A nanobody against a DUF695 protein, substitution by substitution

Our target is a DUF695 domain-containing protein from Hymenobacteraceae, possibly one domain of it: MAQSSNLAHLKALLTEEDTWTMAEGESSGTPFFLRFRPHLQDFVNTQQYTKRLIILWNYTSEDDYLFPTPEDADVMADVEEKLIEKLEEEAQTVLAFVYTGQDRREWHWYTTDVAAAQEQLNEALHQFDQLPLELTVEEDADWDQYLSILESMEDAEDEEASEEEK

Our starting binder is a nanobody of 122 residues: QVQLQESGGGLVQAGDSLRLSCTTSGSLKVNLAMGWFRQAPGEEREFGASISYSGGTNYADSVKGRFTISRDNAKNTVYLQMNSLKAEDTAVYYCAAGAIDKRSGTLIPFYWGQGTQVTVSS

Predicted starting complex, target first:
Amino acid sequence: MAQSSNLAHLKALLTEEDTWTMAEGESSGTPFFLRFRPHLQDFVNTQQYTKRLIILWNYTSEDDYLFPTPEDADVMADVEEKLIEKLEEEAQTVLAFVYTGQDRREWHWYTTDVAAAQEQLNEALHQFDQLPLELTVEEDADWDQYLSILESMEDAEDEEASEEEK
Amino acid sequence: QVQLQESGGGLVQAGDSLRLSCTTSGSLKVNLAMGWFRQAPGEEREFGASISYSGGTNYADSVKGRFTISRDNAKNTVYLQMNSLKAEDTAVYYCAAGAIDKRSGTLIPFYWGQGTQVTVSS
């Protein structure tokens, strides 16, 4: 299979074939949301996206549910849009899942080149004032974190089906 | 655009203390981790210490207990307090900014300083 046709396929997964799933959960008595792309197996199969880049935004909630204020959420949406536009150029970096809850939002990206992704991140955000963002990186060549999310969803569906039959 | 400026290097005697500083300037949109690497003549550059933006620290075994990393986020400055210096601490010390490797706690550098010489005489 030619290299350029593989890239075109990967890019299509992020554009015309893109899809997102939402899940809700609870941790220590407070809710959280998880939003993820369930269709990234072909990225895993390339073995090229070996680093997980984690962008963390610490916010201050104004309610007992510990979610962002509407104002923060609006800025976060703008930031996410700019990051996707820039970081996903040529399928170099891909946003896999986003966690929101307990005064934080985490964007989890898989990338082929952390240094390039950081430069693109800084360029993407040039129009924003200083944001409360931090970066960490983790070696995750097998996409263990992403695949564990998919497994969790499958296990929950199996438990639901079993209970319905009783 | 991002520049790191080290200061505080010099010549000291074994047993002395020395404090290095590194100030970050330029346009950064995310809060980076900071750290120090060092390179002795004829050797590879090696990790010394790192500190996350929130203050979590990590040290190489060779300096643990003698060196302390700290930061002042309001001044965009990271410090390395080096106590009980030994001749084997002689090296060029490089400041770096980047992201913490979550598994090892070491620093993945995106930007480097020019380095400052530390020489410990016996």

Let's look at the site, numbering each chain sequentially rather than by an antibody scheme. On the target, a helix carries V114 through L125, a loop runs from H126 to L133, and a strand continues from E134 to E138. Neighboring strands contribute R52, I54 and E106.

The binder's CDR1 lies where helix and loop meet, with K29 against the target's L125 and H126, and V30 among the target's L121, L133 and L135. From CDR2, Y53 rests on the target's E134. CDR3 follows the strand, making backbone hydrogen bonds to the target's V137, and then brings F110 and Y111 to the helix.

All the structures and binding outcomes here are computational predictions, and none has been measured experimentally. We compare each variant with the best design so far, which we call the parent.

Variant 1. For D101N, the model expects binding to hold. This CDR3 aspartate only grazes the target's V137, and asparagine does the same. Removing the charge while keeping the shape seems to matter little in a residue so loosely involved. We keep the starting design as the parent.

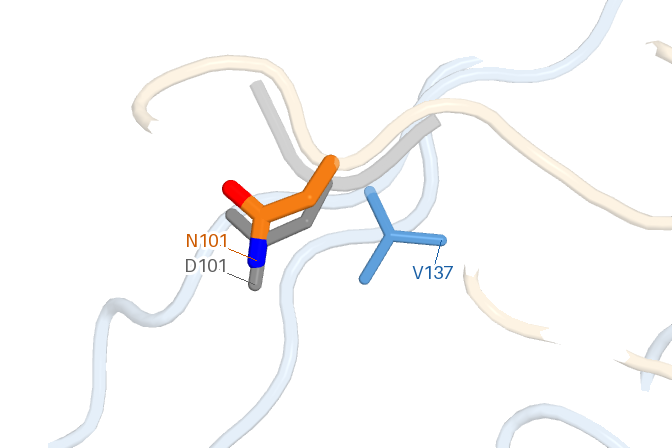
D101N beside the target's V137, with the old side chain in gray, the new one in orange and target residues in blue. These views use one predicted model apiece and draw its polar contacts as dashes; a bond that most other predictions lack is treated as absent in the text.

Variant 2. The K102R mutant has enhanced predicted binding. In CDR3, the lysine rests against the target's E138, near the like charge of R52, while its backbone bonds to V137. Arginine keeps that bond and that awkward neighbor, but it also lies against the target's I54 and forms a salt bridge with E106. Its longer reach and broad charged tip plausibly account for the gain. We carry K102R forward.

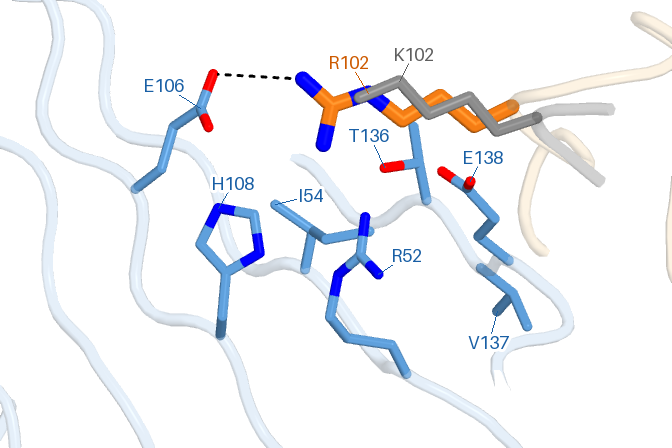
K102R with the target's R52, I54, E106 and nearby strand residues.

Variant 3. A99V/I100F/R102W is, by prediction, probably a far worse binder. In the parent, this stretch of CDR3 hugs the target's strand, with A99 against L135 and T136 and the backbones of I100 and R102 bonded to V137. All the replacements are bulkier, and tryptophan cannot form a salt bridge. Crowding or the lost charge could be responsible, but the model cannot place this variant reliably, so we have no new contacts to inspect. The parent stays.

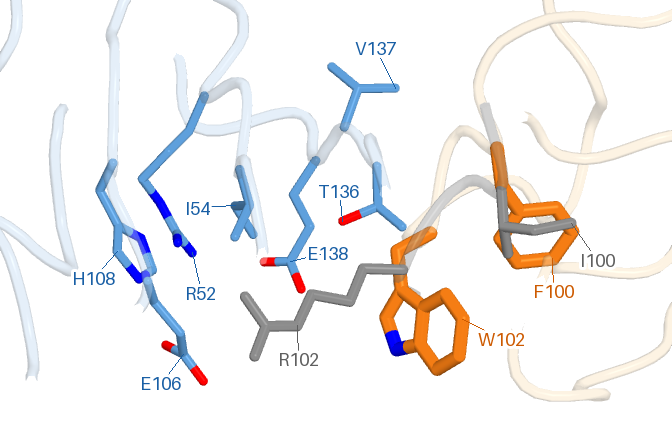
R102W and I100F with the target's R52, I54, E106 and T136 to E138.

Variant 4. Assessed against the target, K29Y shows a predicted gain in affinity. The CDR1 lysine lies along the target's N122, L125 and H126 and donates a hydrogen bond to the backbone of F128. Tyrosine gives up that bond, keeps the backbone bond to N122, and settles against L125 and H126. A flat, fairly rigid ring may cover this leucine and histidine better than a flexible charged chain does. K29Y joins K102R in the parent.

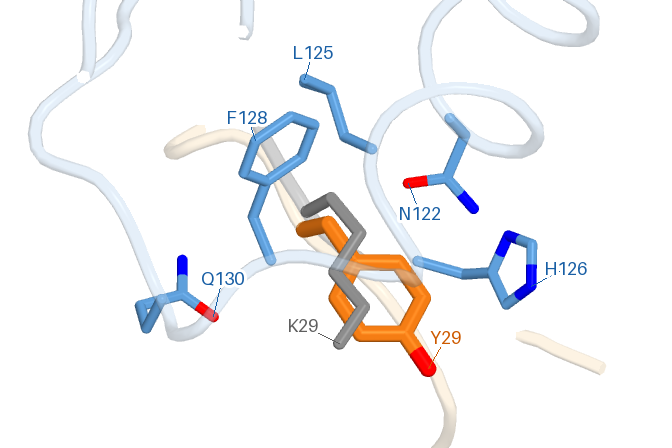
K29Y with the target's N122, L125, H126, F128 and Q130.

Variant 5. For Y29K/R102K/I108F, the model expects binding to stay about level. Notice that both accepted substitutions are undone here. K29 again bonds to the backbone of the target's loop, and K102 loses touch with the target's I54. Meanwhile, CDR3 position 108, where isoleucine has no consistent contact in the parent, now reaches the target's V114 and V137. We can infer that phenylalanine on these greasy residues offsets the reversions, although we don't see it combined with Y29 and R102. The parent is unchanged.

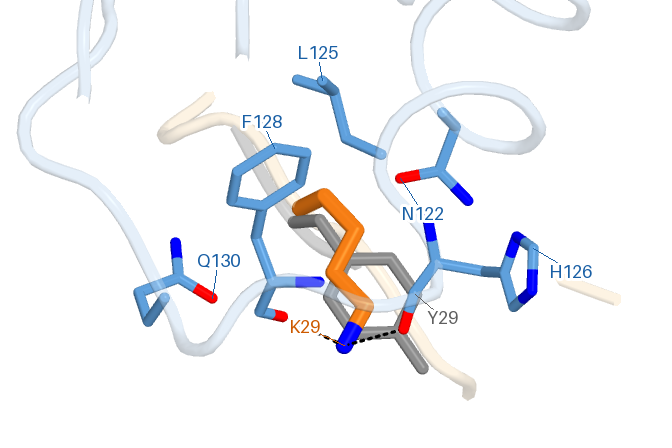
Y29K with the target's N122, L125, H126, F128 and Q130.

Variant 6. The F110T mutant has diminished predicted binding. In CDR3, the phenylalanine spans the target's helix and strand, touching V114, A115, Q118 and L135. Threonine stays on the helix, meeting A115 and E119 and hydrogen bonding to Q118, but it reaches neither V114 nor L135. The binder's Y111 also loses its hold on Q118. In this parent, the new polar contact apparently fails to repay those losses, so we keep F110.

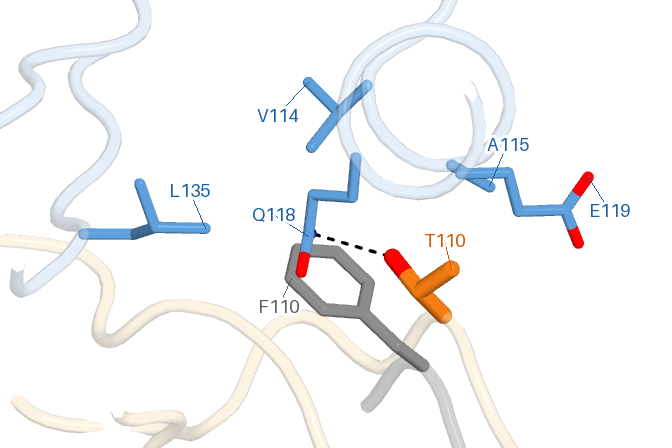
F110T with the target's V114, A115, Q118, E119 and L135.

Variant 7. S54G/F110L/Y111K is likely a far worse binder, according to the model. The binder's S54, in CDR2, only brushes the target's E134, whereas F110 and Y111 both engage Q118 on the helix. Removing both rings could weaken that grip, and glycine could loosen CDR2. No trustworthy arrangement of the complex emerges, so these remain guesses. We stay with the parent.

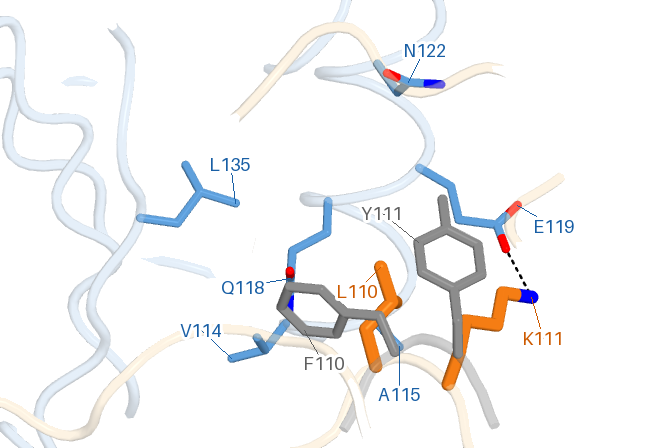
F110L and Y111K with the target's helix from V114 to N122, and L135.

Variant 8. Against the target, I100G gives essentially no change in predicted affinity. Isoleucine bonds to the target's V137 through its backbone, and glycine does too. There is some adjustment in CDR1, where N31 loses its bond to the target's Q130 and gains a backbone bond with L135. It looks as though position 100 contributes mainly its backbone. With no gain, we retain I100.

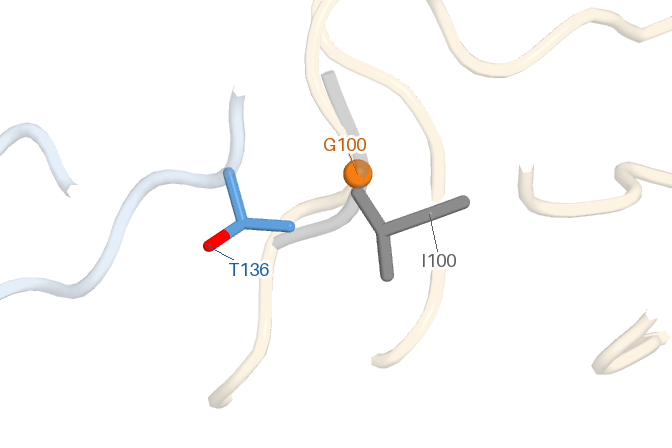
I100G beside the target's T136.

Variant 9. For Y53E/I100T/F110L, the model expects binding to fall steeply. Where the binder's tyrosine rested on the target's E134, we now have one negative charge beside another. L110 touches the target's A115 and Q118 but falls short of V114 and L135. T100 actually adds a backbone bond with L135 and contact with T136. Repulsion and lost hydrophobic contact are both plausible costs, and we cannot separate them. The parent stands.

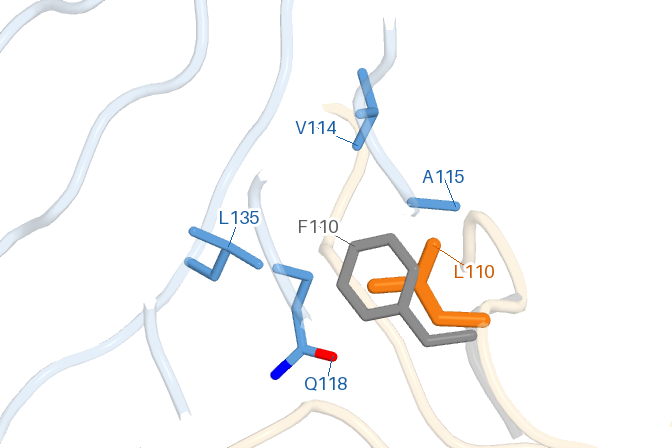
F110L with the target's V114, A115, Q118 and L135.

Variant 10. In the Y53F/S54M/F110L mutant, predicted binding is greatly diminished. F53, lacking tyrosine's hydroxyl, scarcely meets the target's E134, and M54 does no more there than serine did. L110 retains only the target's Q118, to which the binder's Y111 no longer bonds. F110L recurs in these large losses, which makes it a suspect, but it always comes with other substitutions. We again keep the parent.

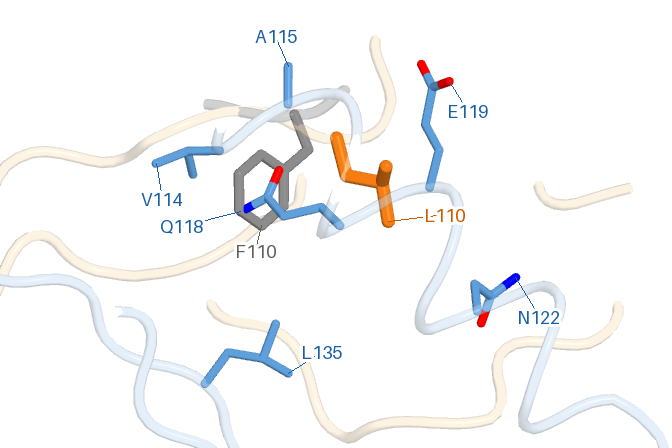
F110L with the target's V114, A115, Q118, E119, N122 and L135.

Variant 11. F110R comes out of the model as probably a far worse binder. Arginine forms a salt bridge with the target's E119 and bonds to the backbone of A115. However, the ring's contacts with V114 and L135 disappear, and the binder's Y111 leaves Q118. A salt bridge on a helix surface competes with water, and here it seems poor compensation. F110 remains in the parent.

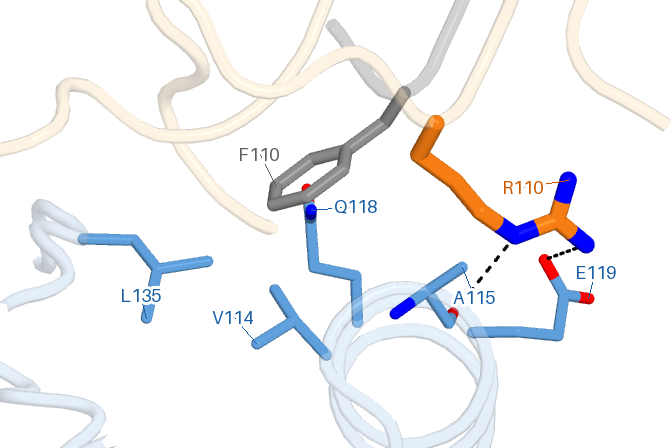
F110R with the target's V114, A115, Q118, E119 and L135.

Variant 12. Assessed against the target, L28I/V30H/F110T shows a large predicted gain in affinity. Valine at CDR1 position 30 touched the target's L121 and L133 to L135. Histidine keeps L121 but turns toward the helix, hydrogen bonding to Q118 and N122. T110 also bonds to Q118, as does the backbone of the binder's G98. The binder's Y29 and I100 gain backbone bonds with the target's L131 and L135, respectively, while I28, like the leucine before it, hardly touches the target.

Remember that F110T alone was a predicted loss. The CDR1 substitutions therefore change the picture, perhaps by completing a polar network around Q118. The contacts point to H30, though its effect is not separated from that of I28. All three substitutions enter the parent.

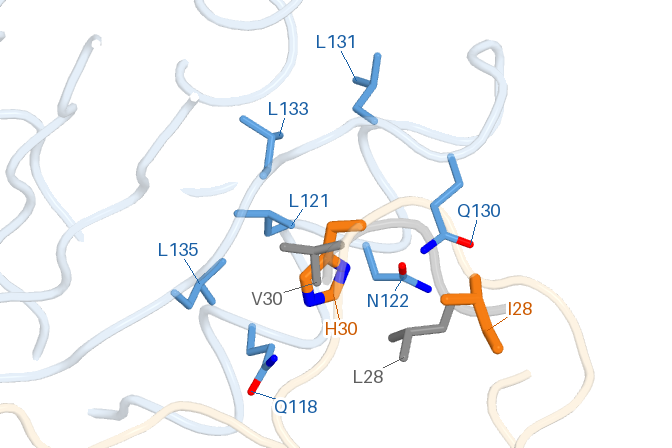
V30H and L28I with the target's Q118, L121, N122 and residues from Q130 to L135.

Variant 13. For Y29F/Y53R/S54D, the model expects binding to drop sharply. The binder shifts, and F29 keeps none of tyrosine's contacts with the target's helix and loop in any steady way. R53 moves from the target's E134 to P132 and L133, while D54 puts a like charge near E134. The binder's H30 also lets go of Q118. A change in CDR2 could have displaced CDR1, so we cannot simply blame the missing hydroxyl. The parent is retained.

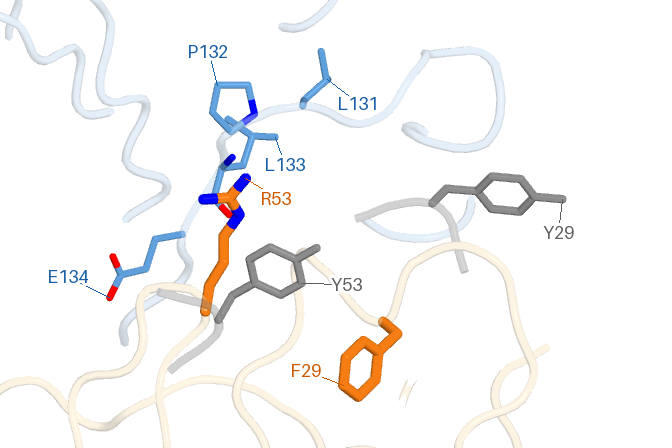
Y29F and Y53R with the target's L131 to E134, the old binder being laid onto the new pose.

Variant 14. The N31S/R103Q/T110V mutant has much weaker predicted binding. N31 bonded to the target's Q130 and L133 and touched P132; the shorter serine bonds only to the backbone of L131. Q103 stays against the target's E138 without a salt bridge, although the binder's R102 picks one up. V110 has threonine's shape and neighbors but no hydroxyl for the target's Q118, and the binder's H30 and G98 lose that partner too. Any of these changes could contribute, and we take none forward.

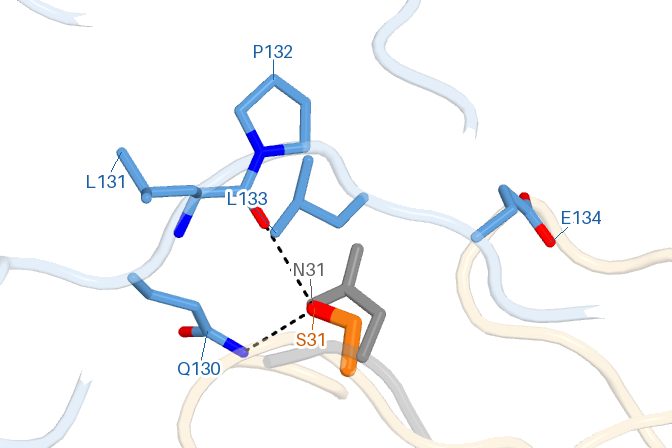
N31S with the target's Q130 to E134.

Variant 15. Y29N/S54M/I100L is predicted to be a far worse binder. N29 still touches the target's L125 and H126 and adds a bond to the backbone of F128, but it loses N122, to which the binder's H30 also stops hydrogen bonding. M54 remains peripheral, though its neighbor Y53 leaves the target's E134. L100 preserves the backbone bonds to the strand. A loosened hold of CDR1 on the helix is a reasonable, unproven explanation. The parent stays.

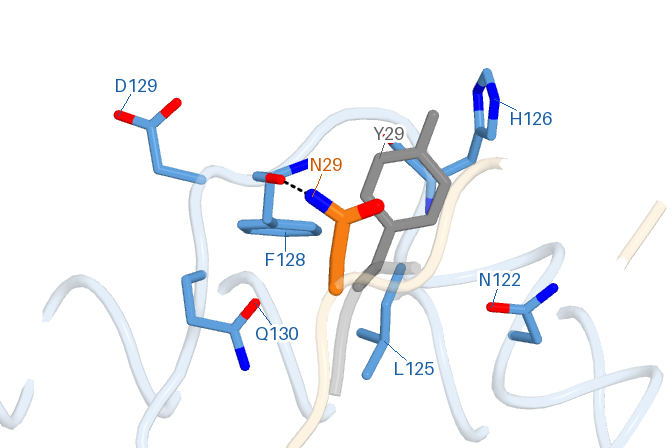
Y29N with the target's N122, L125, H126 and F128 to Q130.

Variant 16. Against the target, T110N shows a large loss in predicted affinity. Asparagine is polar too, but it bonds to the target's E119 instead of Q118 and no longer touches A115. The binder's H30 and G98 lose their bonds to Q118 as well. Since this is a single substitution, it is our clearest suggestion that threonine's particular geometry supports the whole network. We keep T110.

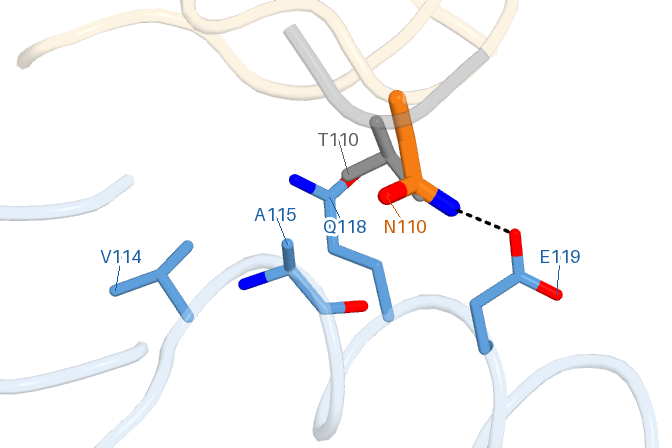
T110N with the target's V114, A115, Q118 and E119.

The best design overall is thus variant 12, which carries L28I/K29Y/V30H/K102R/F110T relative to the start. It is predicted to bind far better than the starting nanobody, and the model is confident of its interface.

Here is its sequence: QVQLQESGGGLVQAGDSLRLSCTTSGSIYHNLAMGWFRQAPGEEREFGASISYSGGTNYADSVKGRFTISRDNAKNTVYLQMNSLKAEDTAVYYCAAGAIDRRSGTLIPTYWGQGTQVTVSS

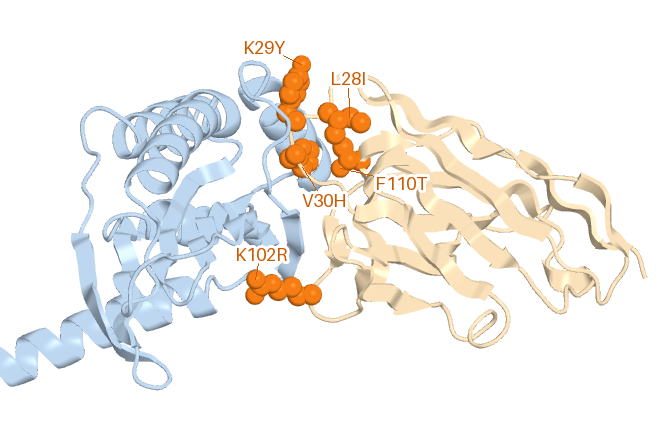
The final complex, with the target in pale blue, the binder in pale orange and the side chains that differ from the start as orange spheres.

So what does this target want? On its helix, the predictions favor well-placed hydrogen bonds to Q118 and N122, supplied by histidine at binder position 30 together with threonine at 110. With valine at 30, they prefer phenylalanine at 110, reaching the target's V114 and L135, so these positions are best chosen together. They also favor tyrosine at 29, over the target's L125 and H126, and the best design retains N31 against the loop.

Along the target's strand, the predictions favor backbone pairing with L135 and V137, with little apparent need for a side chain at binder position 100 or a charge at 101. They prefer arginine at 102, which reaches the target's I54 and E106, and the best design keeps R103 paired with the target's E138.

They disfavor arginine at 110 in place of the ring, and asparagine in place of the threonine. More tentatively, since the evidence comes from combined substitutions, they argue against acidic residues near the target's E134, added bulk across binder positions 99, 100 and 102, and changes that pull H30 away from the target's Q118.